A nanobody against a PucR helix-turn-helix domain

An arginine sits on a helix of our target, right beside a glutamate, so that opposite charges are neighbors on the surface. The target is a PucR C-terminal helix-turn-helix domain-containing protein from Nocardia, and the binder is a nanobody. Every structure and binding effect here is computed rather than measured.

Here is the target sequence: MAETSSLASALLAGRPVSAIARESGIAIADEYHVVALAIPPHHDHHGPAADVAAEARHRAHRLQAALAERGGTAVLSQLSVGGGTVLIPRPRVGDRDIDLLIQHAARSAQIPVTATVVSSTAAGILAAAQRAHELLDVAQRLRVRHGVYRFDDLALEYQLTRPGPGREYLASLLDPLDGHPELRNTLVQHIGSGLYRQQTARILNVHVNTVDYRLRRIAQLTGLDPGQPAGLWYLQSALVAYAFSSAHRPDRQGEIC

And here is the starting nanobody: QVQLVESGGALVQPGGSLRLSCAASGFTFSILYSRWYRQAPGKEREWVAGIIPELGITKYEDSVKGRFTISRDDARNTVYLQMNSLKPEDTAVYYCAKSADDSRGYTIDYWGQGTQVTVSS

Co-folded model of the target and the binder:
């Protein structure tokens, strides 16, 4: 474990690995699946803070063990409480099989994970890990369903969330809804329901006439009509960009949940 | 470290004018978006105006269009809100907010403490 952790650390740092690989007895593959993983906080903790922290570390260890069991001793990982990086030799596990491996390991560990995967040569692992974690951050901020994602699953969201004035402009389209949290929530839920007014009303526990009124108010305040293709496209894009605003971050009551 | 300080709030008669300032200090971040908000007693804080300088874009809430102008002075690292034709309903605490990306690409909002504007006879 210490040897595999050292090898993973060296590969992820882009450092020479030949001596470490020899001492560990682990051959470096030509190509890897570079996996970024997020482990959600455990919501059933009811004990002292020290027990909660120990349980969180045990969860991370269970996932690491489940990944090693399915991927073999050549699987390298650097996991902590919130997740981390896993390197899986590509010739051993094909692209479709990697999704199954991660899903089965997560199920075995009883941890619902969100993961992103970038394939790389051994020399490219540092850059691939950076890209995978960048994509994972997009996935987490957008609160996608737990699962395994690649660039082509989130390419549009990735592009819409690149730092800079374009992202700020798109997010700013929602500024007129500041001070109207019911309207913003209605927009989010309506898009998430697939634009079905009755489903939106059910989720919000309001009459459908209230949903219709709120959608008209959104159009009036923003100038973007969610009932028209162009308005909807821009409102959806704005919501994606807005996910990177600090106004959407959960309250930091001393720690991250 | 980073501070935003609003100033220029005052008591003014209807039809009057004020210029609010938002000076930023203690940072080297690139400011991407500056906004003004206001909050009247008993009401939710509401967006008033915004400026995205790199795109040459200014935006205004409908009730202030034509009366308020947001602008900036890069040399002083300051954003202004020129408020003309003031009405009693403009009475509020006005807040400046500035958005910048951190080293990891997250957008962080910084807020000032607010400046009081009162419009009354």
């Amino acid at each position: 474990m210490a040897e595999t952790s050292s090898l993973a650390s060296a590969l992820l740092a882009g450092r020479p690995v030949s001596a470490i690989a020899r001492e560990s007895g682990i051959a470096i593959a030509d190509e890897y699946h570079v996996v970024a993983l997020a482990i959600p906080p455990h919501h059933d903790h009811h004990g002292p803070a020290a027990d909660v922290a120990a349980e969180a570390r045990h969860r991370a260890h269970r996932l690491q063990a489940a990944l090693a069991e399915r991927g073999g001793t050549a699987v390298l990982s650097q996991l902590s409480v919130g997740g981390g990086t896993v390197l899986i030799p590509r010739p051993r596990v094909g692209d479709r099989d990697i999704d199954l491996l991660i899903q089965h390991a997560a199920r075995s560990a009883q941890i619902p994970v969100t993961a992103t995967v970038v394939s790389s040569t051994a020399a490219g692992i540092l850059a691939a890990a950076q890209r995978a974690h960048e994509l994972l951050d997009v996935a987490q901020r957008l609160r996608v369903r737990h699962g395994v994602y690649r660039f082509d699953d989130l390419a549009l969201e990735y592009q819409l969330t690149r730092p800079g004035p374009g992202r700020e402009y798109l997010a700013s389209l929602l500024d007129p809804l500041d001070g109207h949290p019911e309207l913003r929530n209605t927009l989010v839920q309506h898009i998430g329901s697939g634009l079905y007014r009755q489903q939106t009303a059910r989720i919000l526990n309001v009459h459908v006439n209230t949903v219709d009124y709120r959608l008209r108010r959104i159009a009036q305040l923003t100038g973007l009509d969610p009932g028209q293709p162009a308005g909807l496209w821009y409102l959806q894009s704005a919501l994606v960009a807005y996910a990177f605003s600090s106004a959407h971050r959960p309250d930091r009551q001393g720690e991250i949940c | 470290q980073v501070q935003l300080v609003e100033s220029g709030g005052a008591l003014v008669q209807p039809g009057g004018s004020l210029r609010l300032s938002c000076a930023a200090s203690g940072f080297t971040f690139s400011i991407l978006y500056s906004r003004w908000y206001r909050q009247a007693p008993g009401k939710e804080r509401e967006w008033v105006a915004g400026i995205i300088p790199e795109l040459g874009i200014t935006k205004y809430e409908d009730s202030v269009k034509g009366r308020f102008t947001i602008s900036r002075d890069d040399a002083r690292n300051t954003v202004y809100l020129q408020m003309n034709s003031l009405k009693p309903e403009d009475t509020a605490v006005y807040y400046c907010a500035k958005s910048a990306d951190d080293s990891r690409g997250y957008t962080i909002d910084y807020w000032g403490q607010g400046t009081q504007v009162t419009v009354s006879s």

Numbering runs sequentially along each chain, with no antibody scheme. The nanobody meets the target through its variable loops, CDR1, CDR2 and CDR3, and part of its framework. Each candidate is built from the running best and compared with it.

We begin with L32Y in CDR1, which leaves the predicted interaction essentially undisturbed. The binder's Leu32 rests against the target's Gly164 and Glu168. Tyrosine keeps those contacts and also reaches Pro165, but the extra reach brings no clear benefit, so leucine stays.

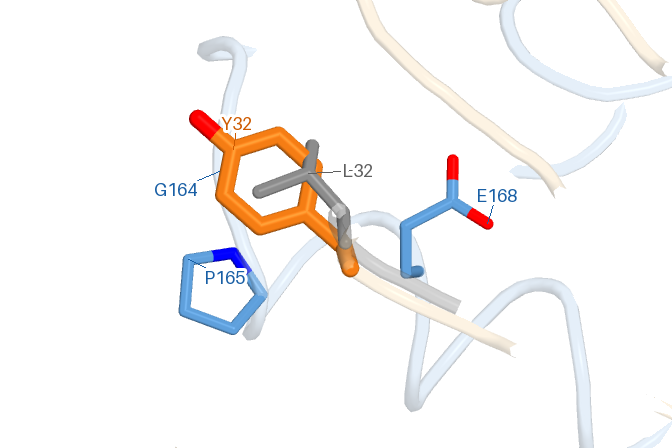
L32Y is shown with target Gly164, Pro165 and Glu168, with the old side chain gray, the new one orange and the target's residues blue. Here and below, any dashes link polar atoms that lie close in one sampled model; the discussion ignores those that don't recur across predictions.

Looking at A100G in CDR3, the computed binding verdict is favorable. Neither alanine nor glycine keeps a steady contact with the target, but the binder's neighboring Ser99 gains a hydrogen bond to target Glu168. Glycine allows backbone shapes that alanine resists, so the loop may settle more comfortably. This becomes the running best.

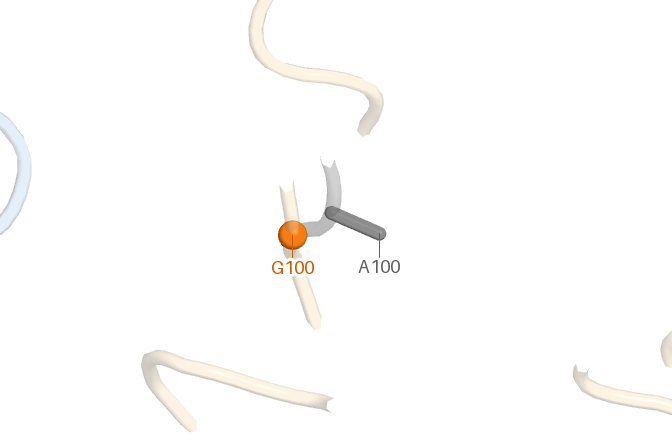
A100G is shown with no target residue near enough to draw.

In the T107D variant, also in CDR3, predicted recognition of the target is far poorer. The binder's Thr107 hydrogen-bonds to target Arg167 and Glu168, the charged pair we opened with. It also bonds to the backbone of Phe244 and lies against Ser245. With aspartate, the complex cannot be modelled reliably. A hydroxyl can both donate and accept hydrogen bonds, which plausibly suits this mixed pair better than a carboxylate does. We keep threonine.

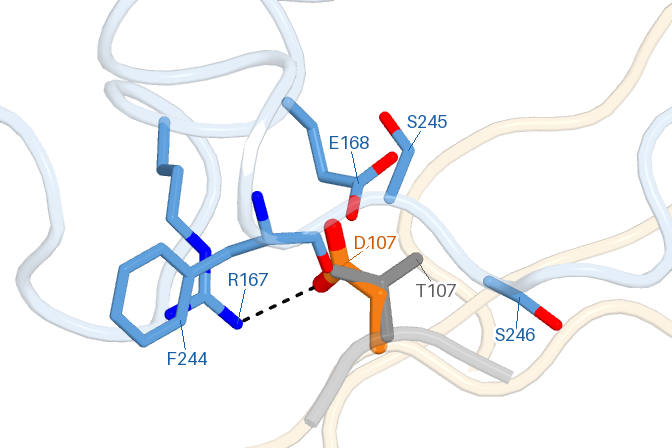
T107D is shown with target Arg167, Glu168, Phe244, Ser245 and Ser246.

Binding is next evaluated for D101Y with Y106H, both in CDR3, which together are predicted to help. The binder's Asp101 forms a salt bridge with target Arg167 but also sits near the like charge of Glu168. Tyrosine gives up both the attraction and the repulsion, while still touching Pro163 and bonding to the Gly164 backbone. At binder position 106, histidine keeps the hydrogen bond to target Asp137, stays against Asp137 and Arg141, and picks up Phe244.

Elsewhere, binder Thr107 settles against target Glu168, while binder Tyr33 and Ser99 lose their contacts with it, and binder Leu32 leaves target Gly164. Relief of charge repulsion may contribute, but we cannot credit either mutation alone. Both are carried forward.

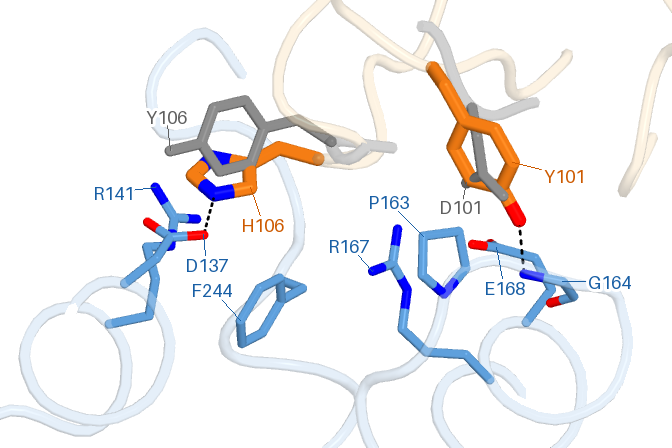
D101Y and Y106H are shown with target Asp137, Arg141, Pro163, Gly164, Arg167, Glu168 and Phe244.

Now mutant T107D on this new background: modelled target binding is diminished. This time we have a structure to read. Aspartate forms salt bridges with target Arg141 and Arg167, but loses threonine's contacts with Glu168 and its backbone bonds to Phe244 and Ser246. Binder Gly105 and His106 also lose their hydrogen bonds to the target, although Tyr101 gains one. The new salt bridges apparently do not repay the disrupted network, and threonine stays.

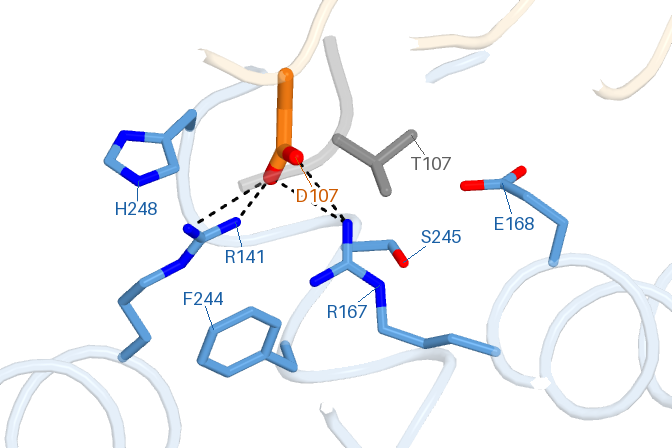
T107D is shown with target Arg141, Arg167, Glu168, Phe244, Ser245 and His248.

H106Y with D109T in the binder's CDR3 is expected to leave affinity for the target about intact. Tyrosine at 106 makes the same contacts as histidine, suggesting that either ring serves. Threonine at 109 gives up aspartate's salt bridge with target Arg249 and finds no steady partner. Meanwhile, binder Arg35 is no longer close to Arg249 and pairs with target Asp175. These changes may offset each other, and the running best is unchanged.

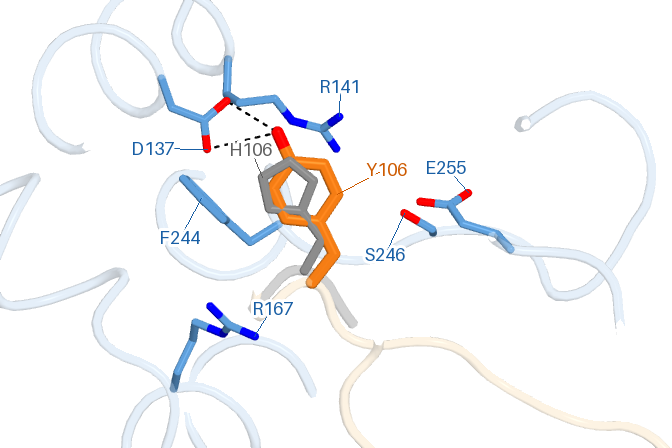
H106Y is shown with target Asp137, Arg141, Arg167, Phe244, Ser246 and Glu255.

Due to H106D and T107V together, the predicted interaction is severely undermined, and no dependable arrangement of the complex emerges. Aspartate removes the ring that lies against target Asp137, Arg141 and Phe244, and would put a negative charge beside Asp137. Valine has threonine's shape but lacks the hydroxyl for target Arg167 and Glu168. Either mutation could be responsible, and neither is kept.

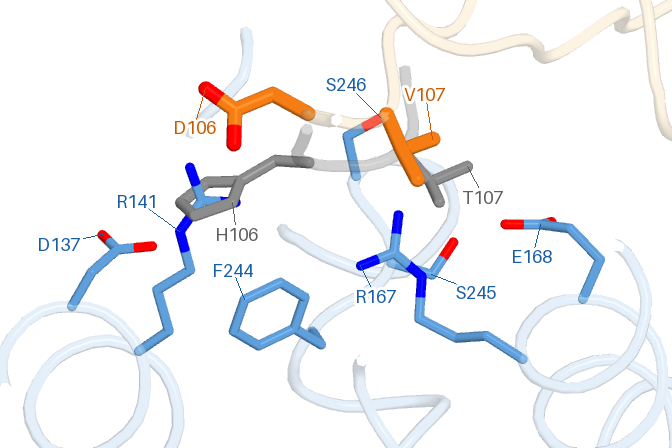
H106D and T107V are shown with target Asp137, Arg141, Arg167, Glu168 and Phe244 through Ser246.

For R35Y in CDR1 with L55D in CDR2, the computed verdict on binding is strongly unfavorable. In the running best, binder Arg35 lies near target Arg249, and binder Leu55 covers target Pro165 and Tyr169. The candidate cannot be placed with confidence. A charge on that nonpolar patch is plausibly costly, but so might be the loss of arginine. We drop both mutations.

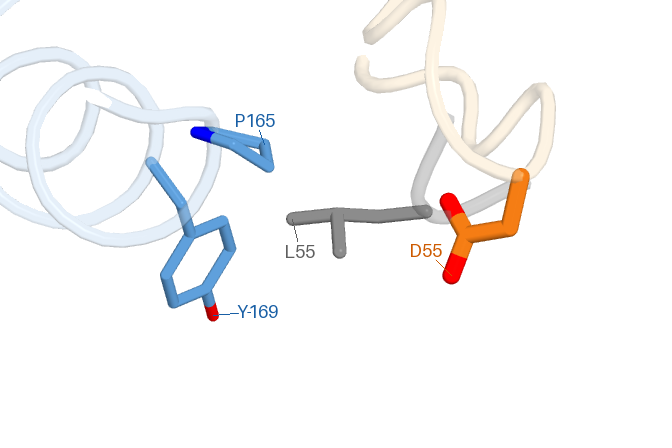
L55D is laid onto the earlier design's pose, with target Pro165 and Tyr169.

In the R35D variant, modelled recognition is far poorer, with no trustworthy placement on the target. Simple charge counting would favor an acid near target Arg249. However, target Asp175 is also nearby, and binder Arg35 pairs with it in the starting design. Aspartate may be repelled there, though the running best's contacts do not explain so large a loss. Arginine stays.

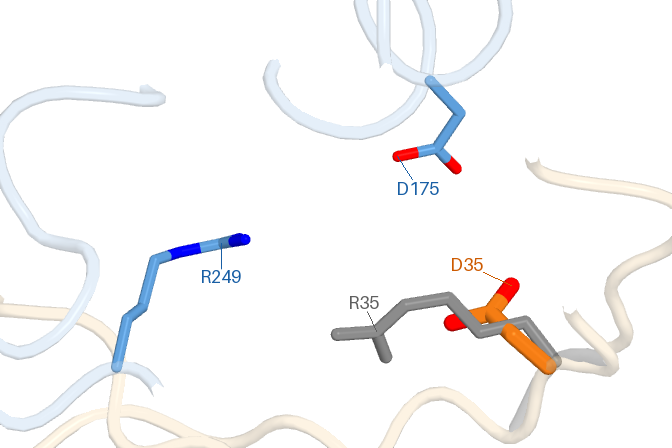
R35D is laid onto the earlier design's pose, with target Asp175 and Arg249.

We evaluate R104T in CDR3, which is predicted neither to help nor to hurt binding appreciably. Binder Arg104 forms a salt bridge with target Asp137, whereas threonine has no lasting contact. That bridge seems dispensable, perhaps because binder His106 already engages Asp137. The running best stands.

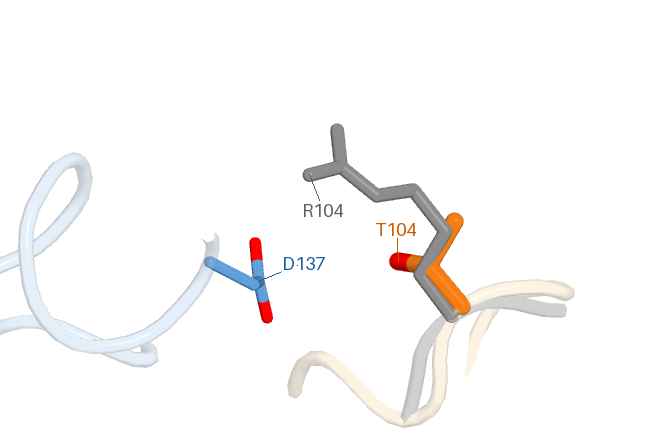
R104T is shown with target Asp137.

For the mutant combining R35H in CDR1 and G105S in CDR3, computed target binding is greatly diminished. Binder Gly105 hydrogen-bonds through its backbone to target Arg167, and adding a side chain could crowd or reshape that turn. Histidine at 35 also lacks arginine's reach and dependable charge. With no reliable structure and both mutations made at once, we cannot separate the causes. Neither goes forward.

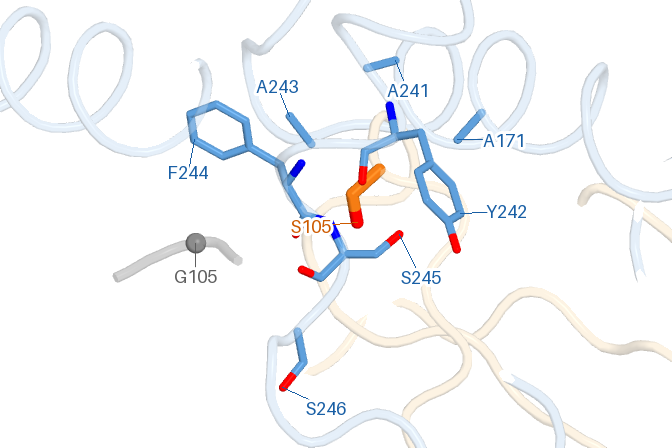
G105S is laid onto the earlier design's pose, with target Ala171 and Ala241 through Ser246.

T107N in the binder is expected to lower affinity for the target. Asparagine still hydrogen-bonds to target Arg167 and Glu168, and it touches Ser245. Yet it loses threonine's snug fit against Glu168 and the backbone bonds with Phe244 and Ser246, and farther away, framework Arg45 loses a backbone bond to target Gly179. Polarity alone seems insufficient, and threonine's compact, branched shape probably matters too. We keep it.

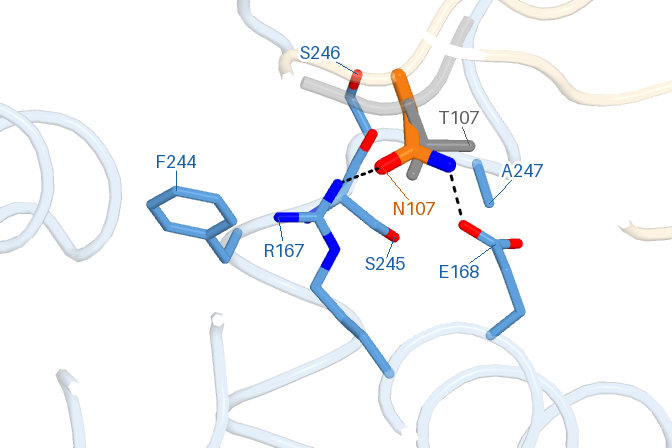
T107N is shown with target Arg167, Glu168 and Phe244 through Ala247.

Due to L55W in CDR2, the modelled interaction is weakened. Leucine lies against both Pro165 and Tyr169 of the target, while tryptophan retains only Pro165. The larger ring presumably fits this patch less well despite being hydrophobic, so leucine remains.

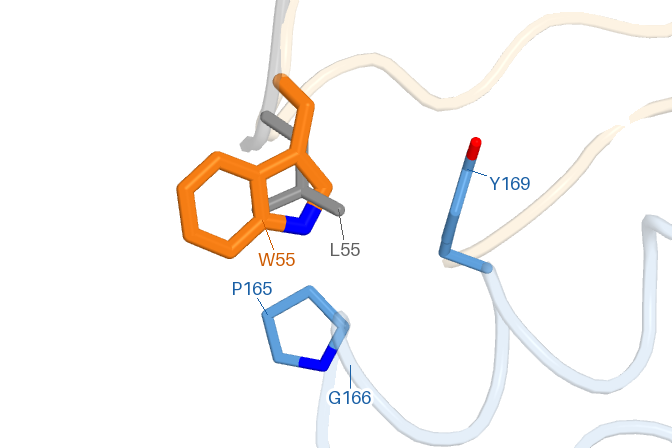
L55W is shown with target Pro165, Gly166 and Tyr169.

Looking at R104N, the predicted binding verdict is neutral. Like threonine before it, asparagine gives up the salt bridge to target Asp137 and makes no steady contact of its own. Binder His106 gains a hydrogen bond to target Arg141. Position 104 again looks tolerant, and with no clear gain we retain arginine.

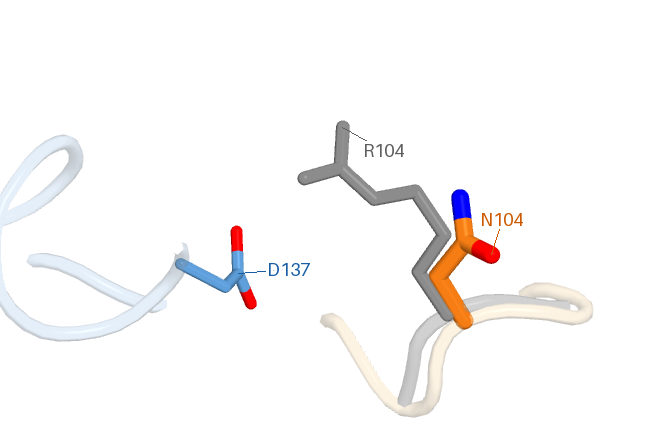
R104N is shown with target Asp137.

In the variant carrying Y101E and I108K, both in CDR3, predicted recognition is far poorer. Glutamate keeps the contacts with target Pro163 and Gly164 and adds a salt bridge to Arg167. Binder Ile108 only grazes target Ser246, and lysine finds no steady partner. Meanwhile, binder His106 loses its hydrogen bond to target Asp137 and its contact with Phe244, and framework Arg45 loses its bond to target Gly179. The loop may be displaced by either mutation, and we keep neither.

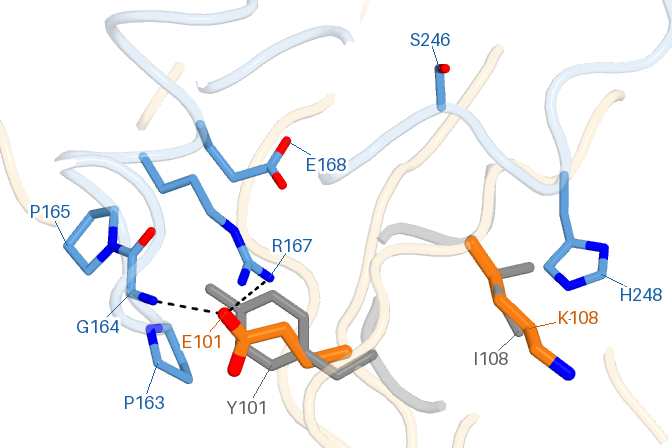
Y101E and I108K are shown with target Pro163 through Pro165, Arg167, Glu168, Ser246 and His248.

Binding is evaluated for D109I in CDR3, which is predicted to help. Aspartate's salt bridge with target Arg249 disappears, and isoleucine just brushes Ser245 and His248. Binder Arg35 trades its proximity to Arg249 for a salt bridge with target Asp175. We saw that same trade with D109T alongside H106Y, without a net gain, so it may not be the whole explanation. Isoleucine's nonpolar bulk could contribute as well. This becomes the running best.

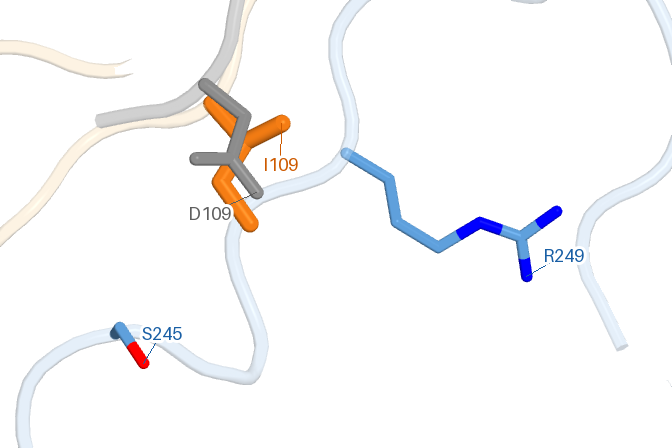
D109I is shown with target Ser245 and Arg249.

With mutant E54D in CDR2, computed target binding is preserved at about the same level. Both acids rest against target Pro165, so shortening the side chain appears to matter little. Glutamate stays.

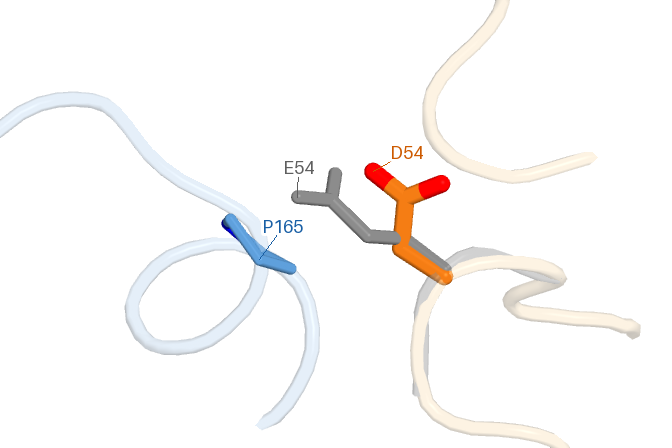
E54D is shown with target Pro165.

The best design overall therefore carries A100G, D101Y, Y106H and D109I, all in CDR3. It is predicted to bind far better than the starting nanobody, and its interface is modelled with confidence.

Here is its sequence: QVQLVESGGALVQPGGSLRLSCAASGFTFSILYSRWYRQAPGKEREWVAGIIPELGITKYEDSVKGRFTISRDDARNTVYLQMNSLKPEDTAVYYCAKSGYDSRGHTIIYWGQGTQVTVSS

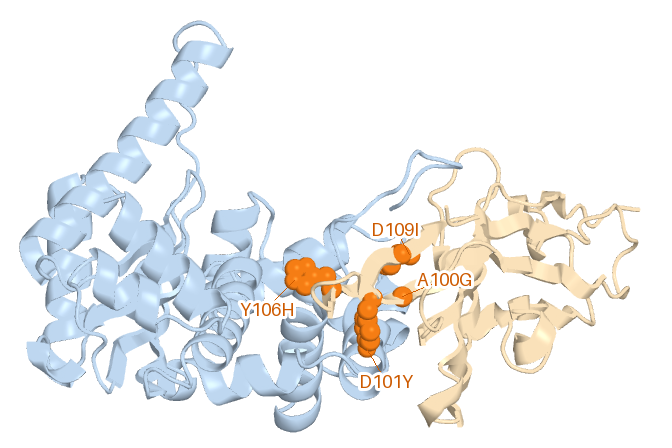
The whole final complex is shown with the target pale blue, the binder pale orange and the side chains that differ from the start as orange spheres.

So what does this target want from a binder? The predictions favor threonine at binder position 107, small and neutral, bonding to target Arg167 and Glu168 while its backbone pairs with Phe244. Beside it they favor a hydrogen-bonding ring at 106, histidine or tyrosine, against target Asp137, Arg141 and Phe244. The preferred loop also has glycine at 100, isoleucine at 109 and tyrosine at 101, and retains Gly105 and Ile108, although those last three positions are only tested alongside other mutations.

Outside CDR3, the predictions favor arginine at binder position 35, within reach of target Asp175, and a medium-sized nonpolar side chain at 55, over target Pro165 and Tyr169. Binder Tyr33, Tyr37, Trp47, Ile52, Ile57 and Lys59 extend the interface along the target from Tyr169 to Asp178, but remain untested. Binder positions 32, 54 and 104 tolerate the substitutions tried.

The predictions argue against replacing Arg35 or Thr107, enlarging Leu55 to tryptophan, or adding acids simply because a target arginine is near. Positive and negative charges sit close together on this surface, and a new salt bridge can come with a loss of predicted affinity when the surrounding hydrogen bonds and close fit give way.